A phenylalanine in a loop leading into a beta strand was the landmark of this site on the target, a fimbrial biogenesis chaperone from Escherichia coli. The binder was a 78-residue minibinder. All structures and effects described here came from structure prediction, with no binding measurements behind them.

Target sequence: MHKMKIYKILLGLFYLTPLFVNANDTGGVSLAPTRVILNEGKTSSIQFNNKTNEDLLLRAWISGYNKSDKSKDFVISPPLYRIKSNENIQFRINLLNGELPRDRESVFHINVLSIPPMVNDSQLQFAINSRVKLFYRPHKIAEKYNDEQIISGLSVVGSNSKVIIKNPSDFHITLDSVMVNNQRITSTIDFMIAPHSDIHIPFKNPKVISYRVIKDNGSKTKEIIKNI

Starting binder: MFSKVRLILYRDSFGDVKVTIKSGDYEDFVITFFPPDDEESLKRQIKDKKLREAVIKAVKYFEENGDDGEREFIFDLE

A model of the two together, with the target as the first chain:
């Protein structure tokens, strides 16, 4: 049952009958890019797009990774904005405080909460917080960034009961499409390995691991296969 | 009863939608959503009707808008 997706896509294409599609018909909200790199001494930005038919109230803040509370280390501007239907806005992100580690990358979340107008129809409504990773790179390490070296430096070790993936670099590495012995390894969140850290994947008698790496621009590498 | 419920949705690299239900005082409750899951399966997994309706609405929005990122949907269920 779980692998009906490809079959349904093909059937969907076959049964797609043209309807008049209005360019202003139902769309959503989005942020681009899908991750932001902020090098020390620089400014970064992210664009919010409102492709809905509604004006929205936007509230923007930076939080710690997987935290809800506003971080004191950054400012995002503007923090509050009324965005019109089919408008976009650029948010600007600046470091306020230099109390972050100097020898490694730090990770945060950019949050943009979109709040629809109140309507008196008693229908179930929702606000959406769109979240994107923010990576902060101190000057000391930013000039040393090299994705090929960082990726090739990952250490993968297998035992009878698990796979250990070690990241010796000063940067976060996010894995994608992780498989061990051709079996999917799933998570409720992505596989991100912090600087100088490791992750453990419980797995009996692992022999082969494969994965991709998500790069700064959001693209994925080709599959990387390692015998373990 | 929850006054506000947070649903964290993301699509994994294998195309499955993961839904994490944040109910405050309890551990996160996670559902892997394989659209189109039938309504009967969701009734077995989520007994509270309002919560179930919120999950269905969030998943539908997420699927229709082709998102690659993480989204948190915030519903007021009172």
């Amino acid at each position: 049952m779980h692998k009906m997706k490809i079959y349904k896509i093909l059937l969907g294409l076959f049964y797609l009958t043209p309807l008049f599609v209005n360019a202003n018909d139902t769309g959503g909200v989005s942020l681009a890019p899908t991750r932001v790199i902020l090098n020390e001494g620089k400014t970064s930005s992210i664009q919010f797009n409102n492709k809905t038919n509604e004006d929205l109230l936007l509230r923007a803040w930076i939080s710690g990774y997987n935290k809800s509370d506003k971080s004191k280390d950054f400012v995002i501007s503007p923090p509050l904005y009324r965005i019109k239907s089919n408008e976009n806005i650029q948010f600007r992100i600046n470091l306020l405080n230099g109390e972050l580690p100097r020898d490694r990358e730090s990770v945060f979340h950019i949050n943009v909460l979109s709040i629809p107008p109140m309507v008196n129809d008693s229908q179930l409504q929702f606000a959406i917080n769109s979240r994107v990773k923010l990576f902060y790179r101190p000057h000391k390490i930013a000039e040393k960034y090299n994705d090929e070296q960082i990726i090739s430096g990952l250490s993968v070790v297998g035992s009878n009961s698990k796979v250990i993936i070690k990241n010796p670099s000063d940067f976060h590495i996010t894995l994608d499409s992780v498989m061990v012995n051709n079996q999917r390894i799933t998570s409720t969140i992505d596989f991100m390995i912090a600087p100088h850290s490791d992750i453990h994947i419980p797995f009996k008698n692992p022999k082969v691991i494969s994965y991709r790496v998500i790069k700064d621009n959001g693209s994925k590498t080709k599959e990387i296969i390692k015998n373990i | 009863m929850f006054s506000k419920v947070r649903l964290i949705l993301y699509r994994d690299s294998f195309g499955d939608v993961k839904v994490t239900i944040k109910s405050g005082d309890y551990e996160d409750f996670v559902i892997t959503f394989f659209p189109p899951d039938d309504e009967e399966s969701l009734k077995r997994q989520i007994k509270d009707k309002k919560l179930r309706e919120a999950v269905i609405k969030a998943v539908k929005y997420f699927e229709e808008n082709g998102d690659d990122g993480e989204r948190e949907f915030i519903f007021d269920l009172e």

In the starting design, the first baseline, binder strand 4 paired with target A127 and N129. Binder K57 and Y61, on helix 2, joined F73 and F75 around that phenylalanine, target F126. Binder Y10, S13 and F14 reached a second patch, between target S177 and I189. Replacements always refer to the binder.

## Trial 1

D12Q+F34S+E70H was predicted to be neutral. On strand 4, H70 exchanged a salt bridge to target R131 for a backbone hydrogen bond, while binder E72 took over the bridge, perhaps compensating. Q12 bonded to the target T186 backbone, and position 34 stayed off the interface.

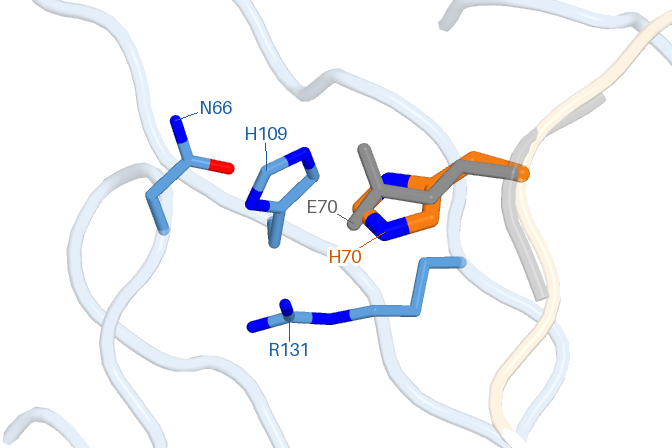
E70H near target R131, with the old side chain gray, the new one orange and target residues blue. The close-ups each come from a single predicted structure, whose polar contacts are dashed; only those that persist from model to model count as bonds in the text.

## Trial 2

F14E+A54V+R71K was predicted to destabilize the complex severely. Loop residue F14 had lain against target S177, M179 and R184; glutamate kept only R184, forming a salt bridge. V54 reached target F126, K71 added a hydrogen bond to target S130, and the binder shifted. Losing the aromatic surface may have outweighed these gains.

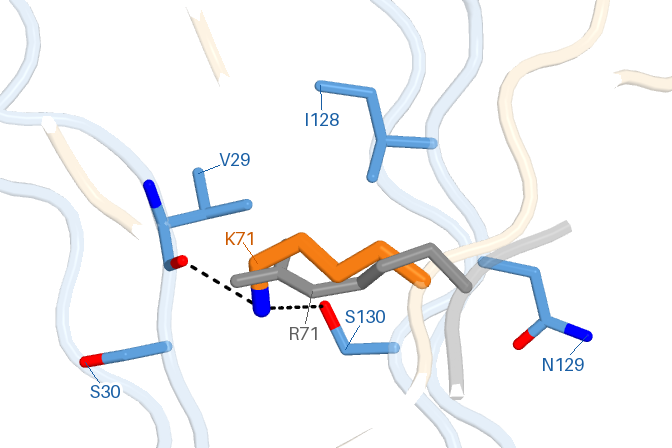
R71K beside target V29, I128 and S130.

## Trial 3

F2K+Y10W had no clear predicted effect. On strand 1, tryptophan covered target T188 and I189 as tyrosine had, with its backbone hydrogen bond moving from S187 to T188. Either ring seemed to suit, and position 2 made no lasting contact.

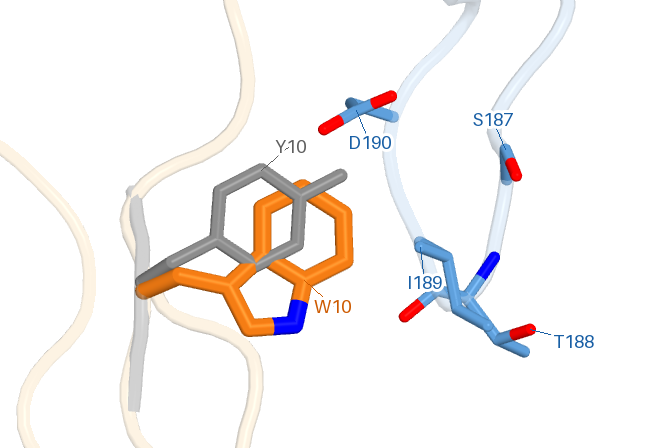
Y10W beside target S187, T188 and I189.

## Trial 4

S13E+P35L+I74L was predicted to be deleterious. The loop glutamate lost serine's hydrogen bond to the target S177 side chain and brought negative charge near target D176, a plausible penalty. L74 preserved strand pairing and touched target L113, while position 35 remained uninvolved.

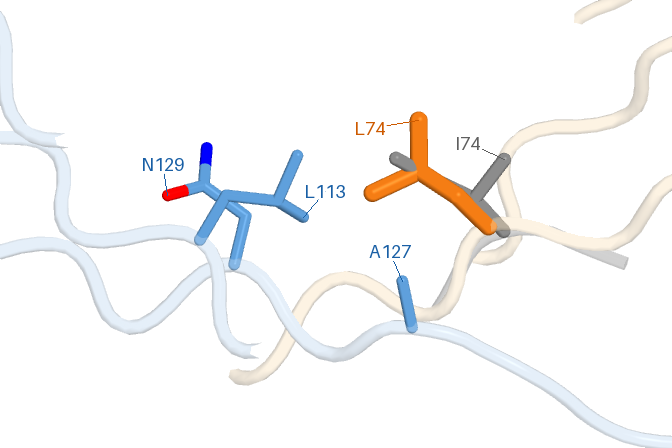
I74L near target L113 and A127.

## Trial 5

D67V+E70K+E72Q was predicted to be strongly deleterious, and the binder could not be placed reliably. D67 had made no lasting contact, but E70 had paired with target R131 and E72 with N129. Removing these acids and adding lysine near an arginine may have spoiled the charge match.

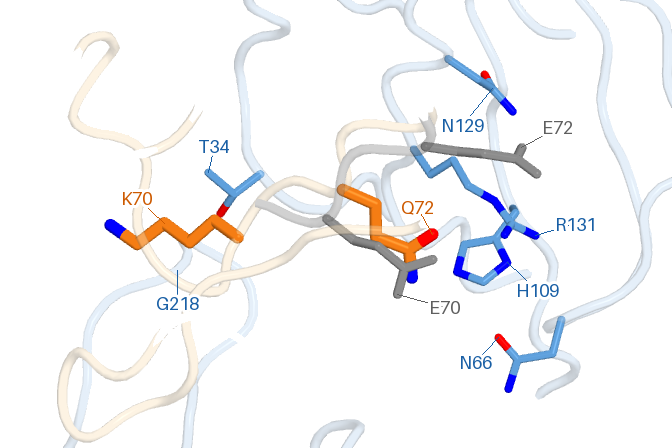
E70K+E72Q near target N129 and R131, overlaid on the earlier pose.

## Trial 6

K57G+E72P was also predicted to destabilize the complex greatly, leaving its arrangement uncertain. Glycine removed a side chain that had contacted target L124 and F126. Proline lacks the amide hydrogen used in strand pairing, so it probably disrupted the link to target N129.

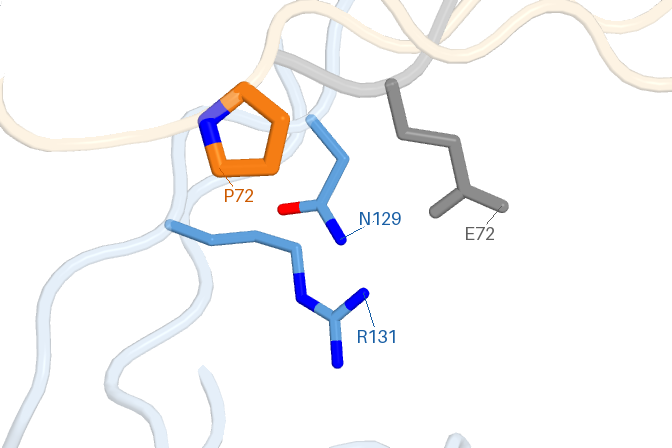
E72P near target N129 and R131, overlaid on the earlier pose.

## Trial 7

Y61M+R71Q was predicted to stabilize the complex and became the baseline. M61 retained target F126 but gave up I128 and a hydrogen bond to the V29 backbone, which binder N65 now engaged. Q71 kept arginine's contacts and added a hydrogen bond to target S130. Binder A58 also reached target F126, suggesting a closer fit, though neither replacement was tested alone.

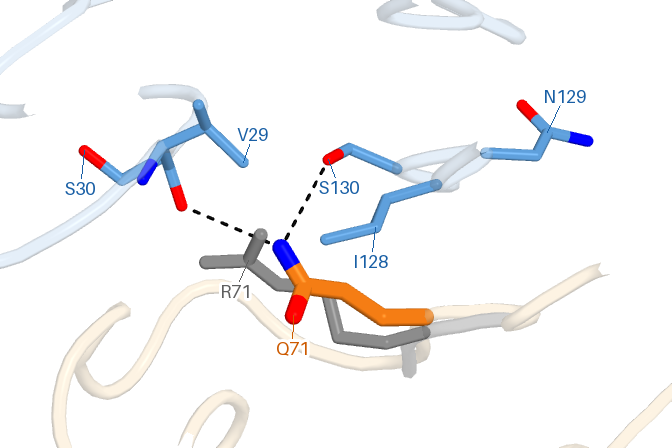
R71Q beside target V29, I128 and S130.

## Trial 8

Y10S+Q71E was predicted to be deleterious. Serine no longer reached target I189. E71 held target S130 but lost the bond to the V29 backbone, probably because a carboxylate cannot donate a hydrogen bond as an amide can. Either loss could have mattered.

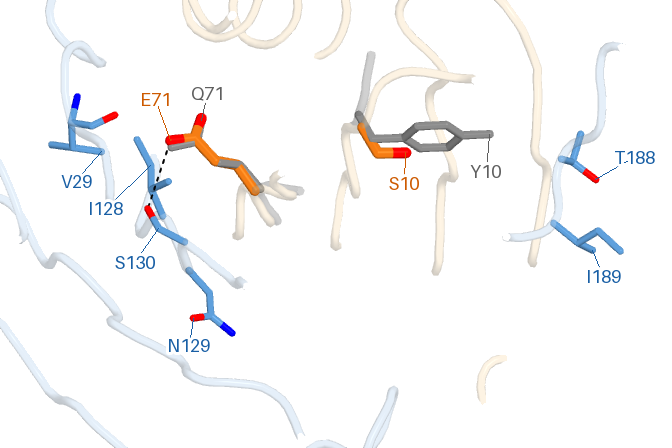
Y10S+Q71E with target V29, S130 and I189.

## Trial 9

A54W+K57F+F75W was predicted to destabilize the complex. W54 lost alanine's contact with target F126, F57 lost lysine's hydrogen bond to the target L124 backbone, and W75 traded target L124 for Q125. The binder moved, as though the larger rings had crowded this cluster.

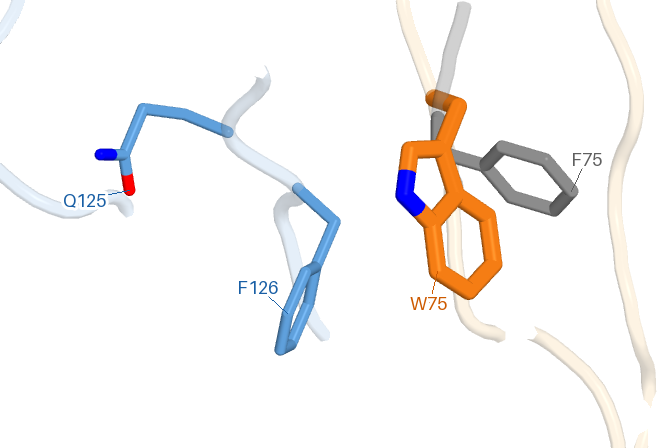
F75W beside target Q125 and F126, with the old binder overlaid on the new pose.

## Trial 10

For S13E+A54P+F73Y, the predicted effect was deleterious. E13 again lay against target D176 and lost a hydrogen bond to S177. P54 touched target L124 instead of F126 and may have strained helix 2. Y73 retained phenylalanine's contacts.

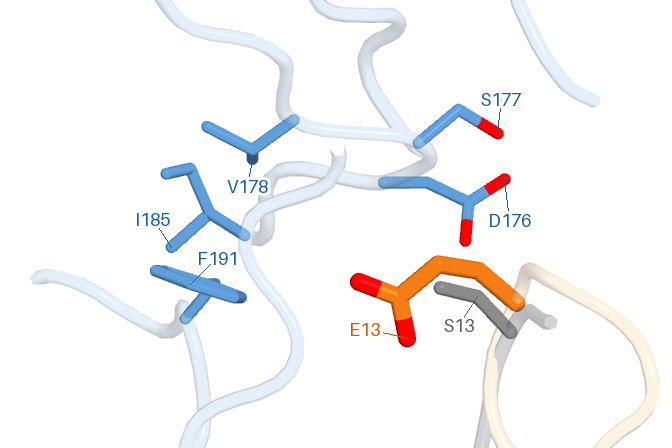
S13E beside target D176 and S177.

## Trial 11

E64K+E70Y was predicted to be neutral, although the binder shifted. Loop position 64, previously marginal, gained a hydrogen bond to the target T26 backbone. Y70 kept the backbone bond to target R131 without the salt bridge, again suggesting that this charge pair was dispensable.

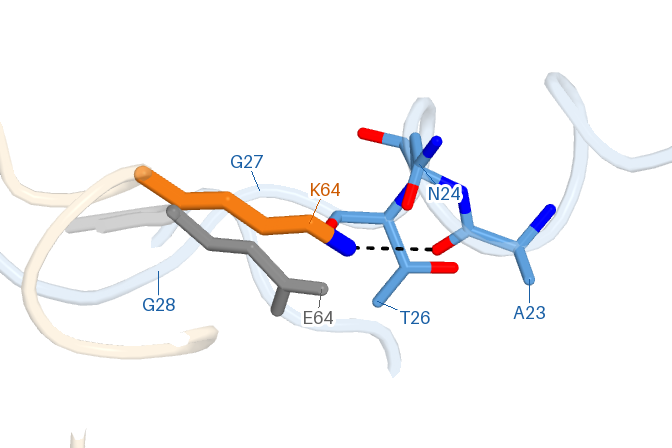
E64K near target T26 and G27.

## Trial 12

Y10W+G69I+E70I was predicted to be beneficial and was carried forward. Loop residue G69 had only grazed target R131; in the shifted complex, I69 nestled against target L31 and V132. I70 kept its backbone bond to target R131, lost the salt bridge and joined W10 on target I189. Binder D67 paired with target K220, despite nearing D176. The added hydrophobic contact was a likely benefit, though no replacement was isolated.

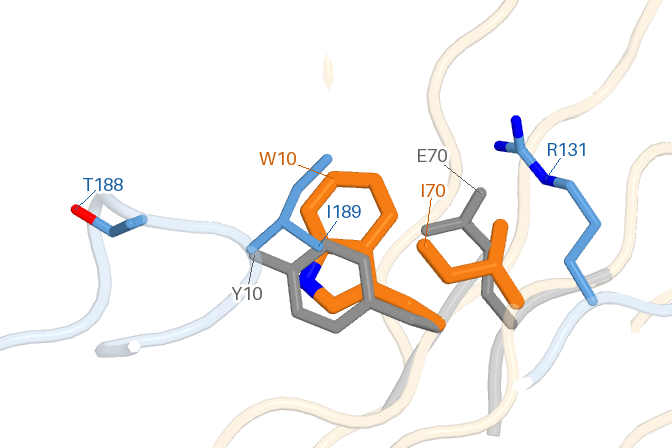
Y10W+E70I near target R131, T188 and I189.

## Trial 13

I70L+E72D was predicted to leave stability about unchanged. L70 leaned on target R131 instead of I189, and D72 formed a salt bridge with R131. Both preserved the backbone pairing, which may explain the tolerance.

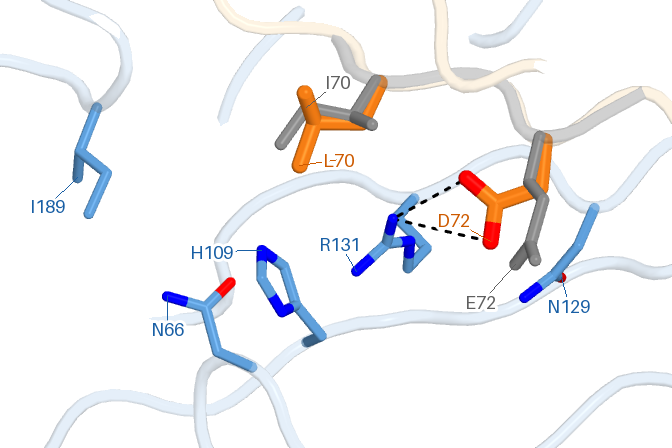
I70L+E72D with target N129, R131 and I189.

## Trial 14

E64G+D68G was predicted to be neutral. The glycines removed loop salt bridges to target K51 and R35, respectively. Such bridges may contribute little when water competes for the charges.

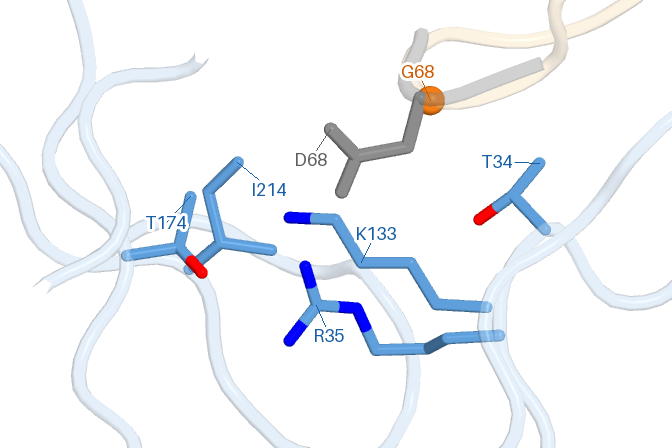
D68G near target T34 and R35.

## Trial 15

L7F+M61Y+G66T was predicted to destabilize the complex. The restored tyrosine hydrogen-bonded to target D25 and touched I128, while binder I74 lost its side-chain contact with target A127. F7 and T66 made little or no contact. The contacts did not clearly explain the decline.

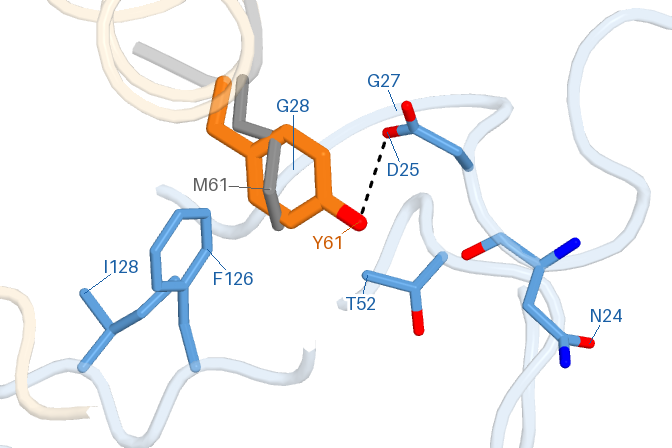
M61Y among target D25, G28, F126 and I128.

## Trial 16

The prediction for S13G+E27P+I74F was neutral. G13 still bonded to target S177 through its backbone, F74 kept the pairing with target A127 and reached L113, and P27 stayed off the interface. These gains and retained bonds apparently offset lost helix contacts with target L124 and F126.

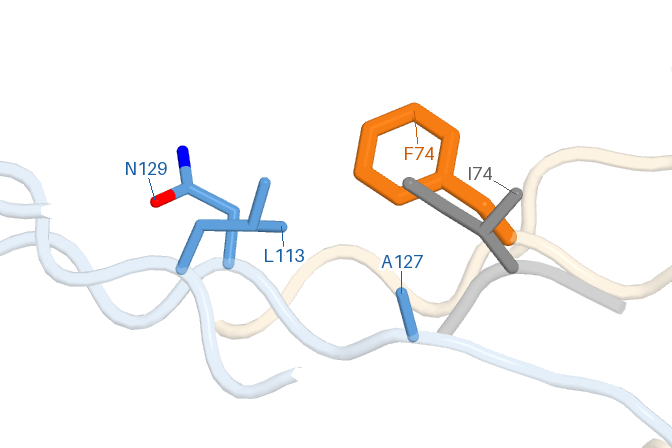
I74F near target L113 and A127.

## Trial 17

D12N+E72R was predicted to be severely deleterious, with no dependable placement of the binder. D12 had only brushed target T186, whereas E72 had paired with target N129. An arginine there may have been repelled by nearby target R131.

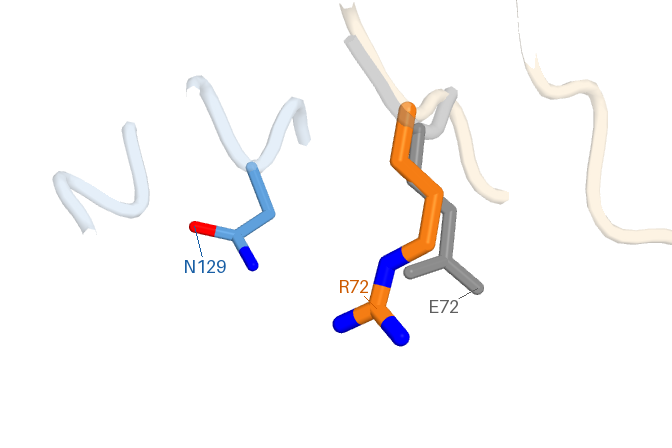
E72R beside target N129, overlaid on the earlier pose.

## What the target wants

The best design came from trial 12. It carried Y10W+Y61M+G69I+E70I+R71Q and was predicted to form a far more stable complex than the starting design.

Final binder: MFSKVRLILWRDSFGDVKVTIKSGDYEDFVITFFPPDDEESLKRQIKDKKLREAVIKAVKMFEENGDDIIQEFIFDLE

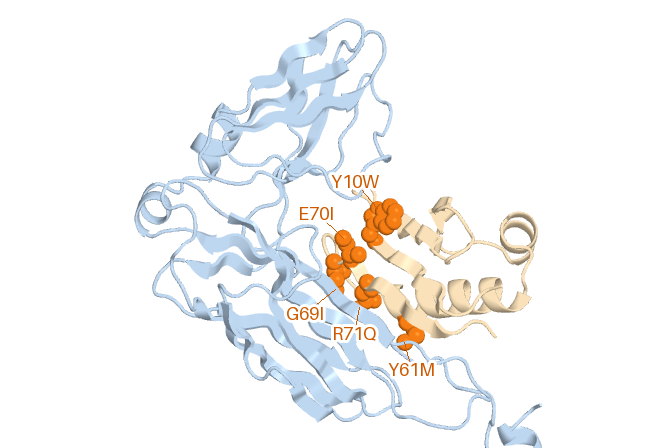
The final complex, with the target pale blue, the binder pale orange and replaced side chains as orange spheres.

The predictions favored unbroken backbone pairing of binder positions 70, 72 and 74 with target R131, N129 and A127. Position 70 accepted varied side chains and 74 appeared to accept a larger hydrophobic one, but only designs with an acid at 72 held their place. Around target F126, the preferred set was small A54 and A58, flexible K57 and M61, and aromatic F73 and F75. Binder Q71 supplied hydrogen bonds to target V29 and S130, and hydrophobic I69 covered target L31 and V132. The second patch favored aromatic residues at binder positions 10 and 14 and a small one at 13.

Most replacements were tested in combination, so the cautions are inferences. The predictions argued against an acid at binder position 13 near target D176, extra bulk around target F126, proline in the paired strand, and added positive charge near target R131.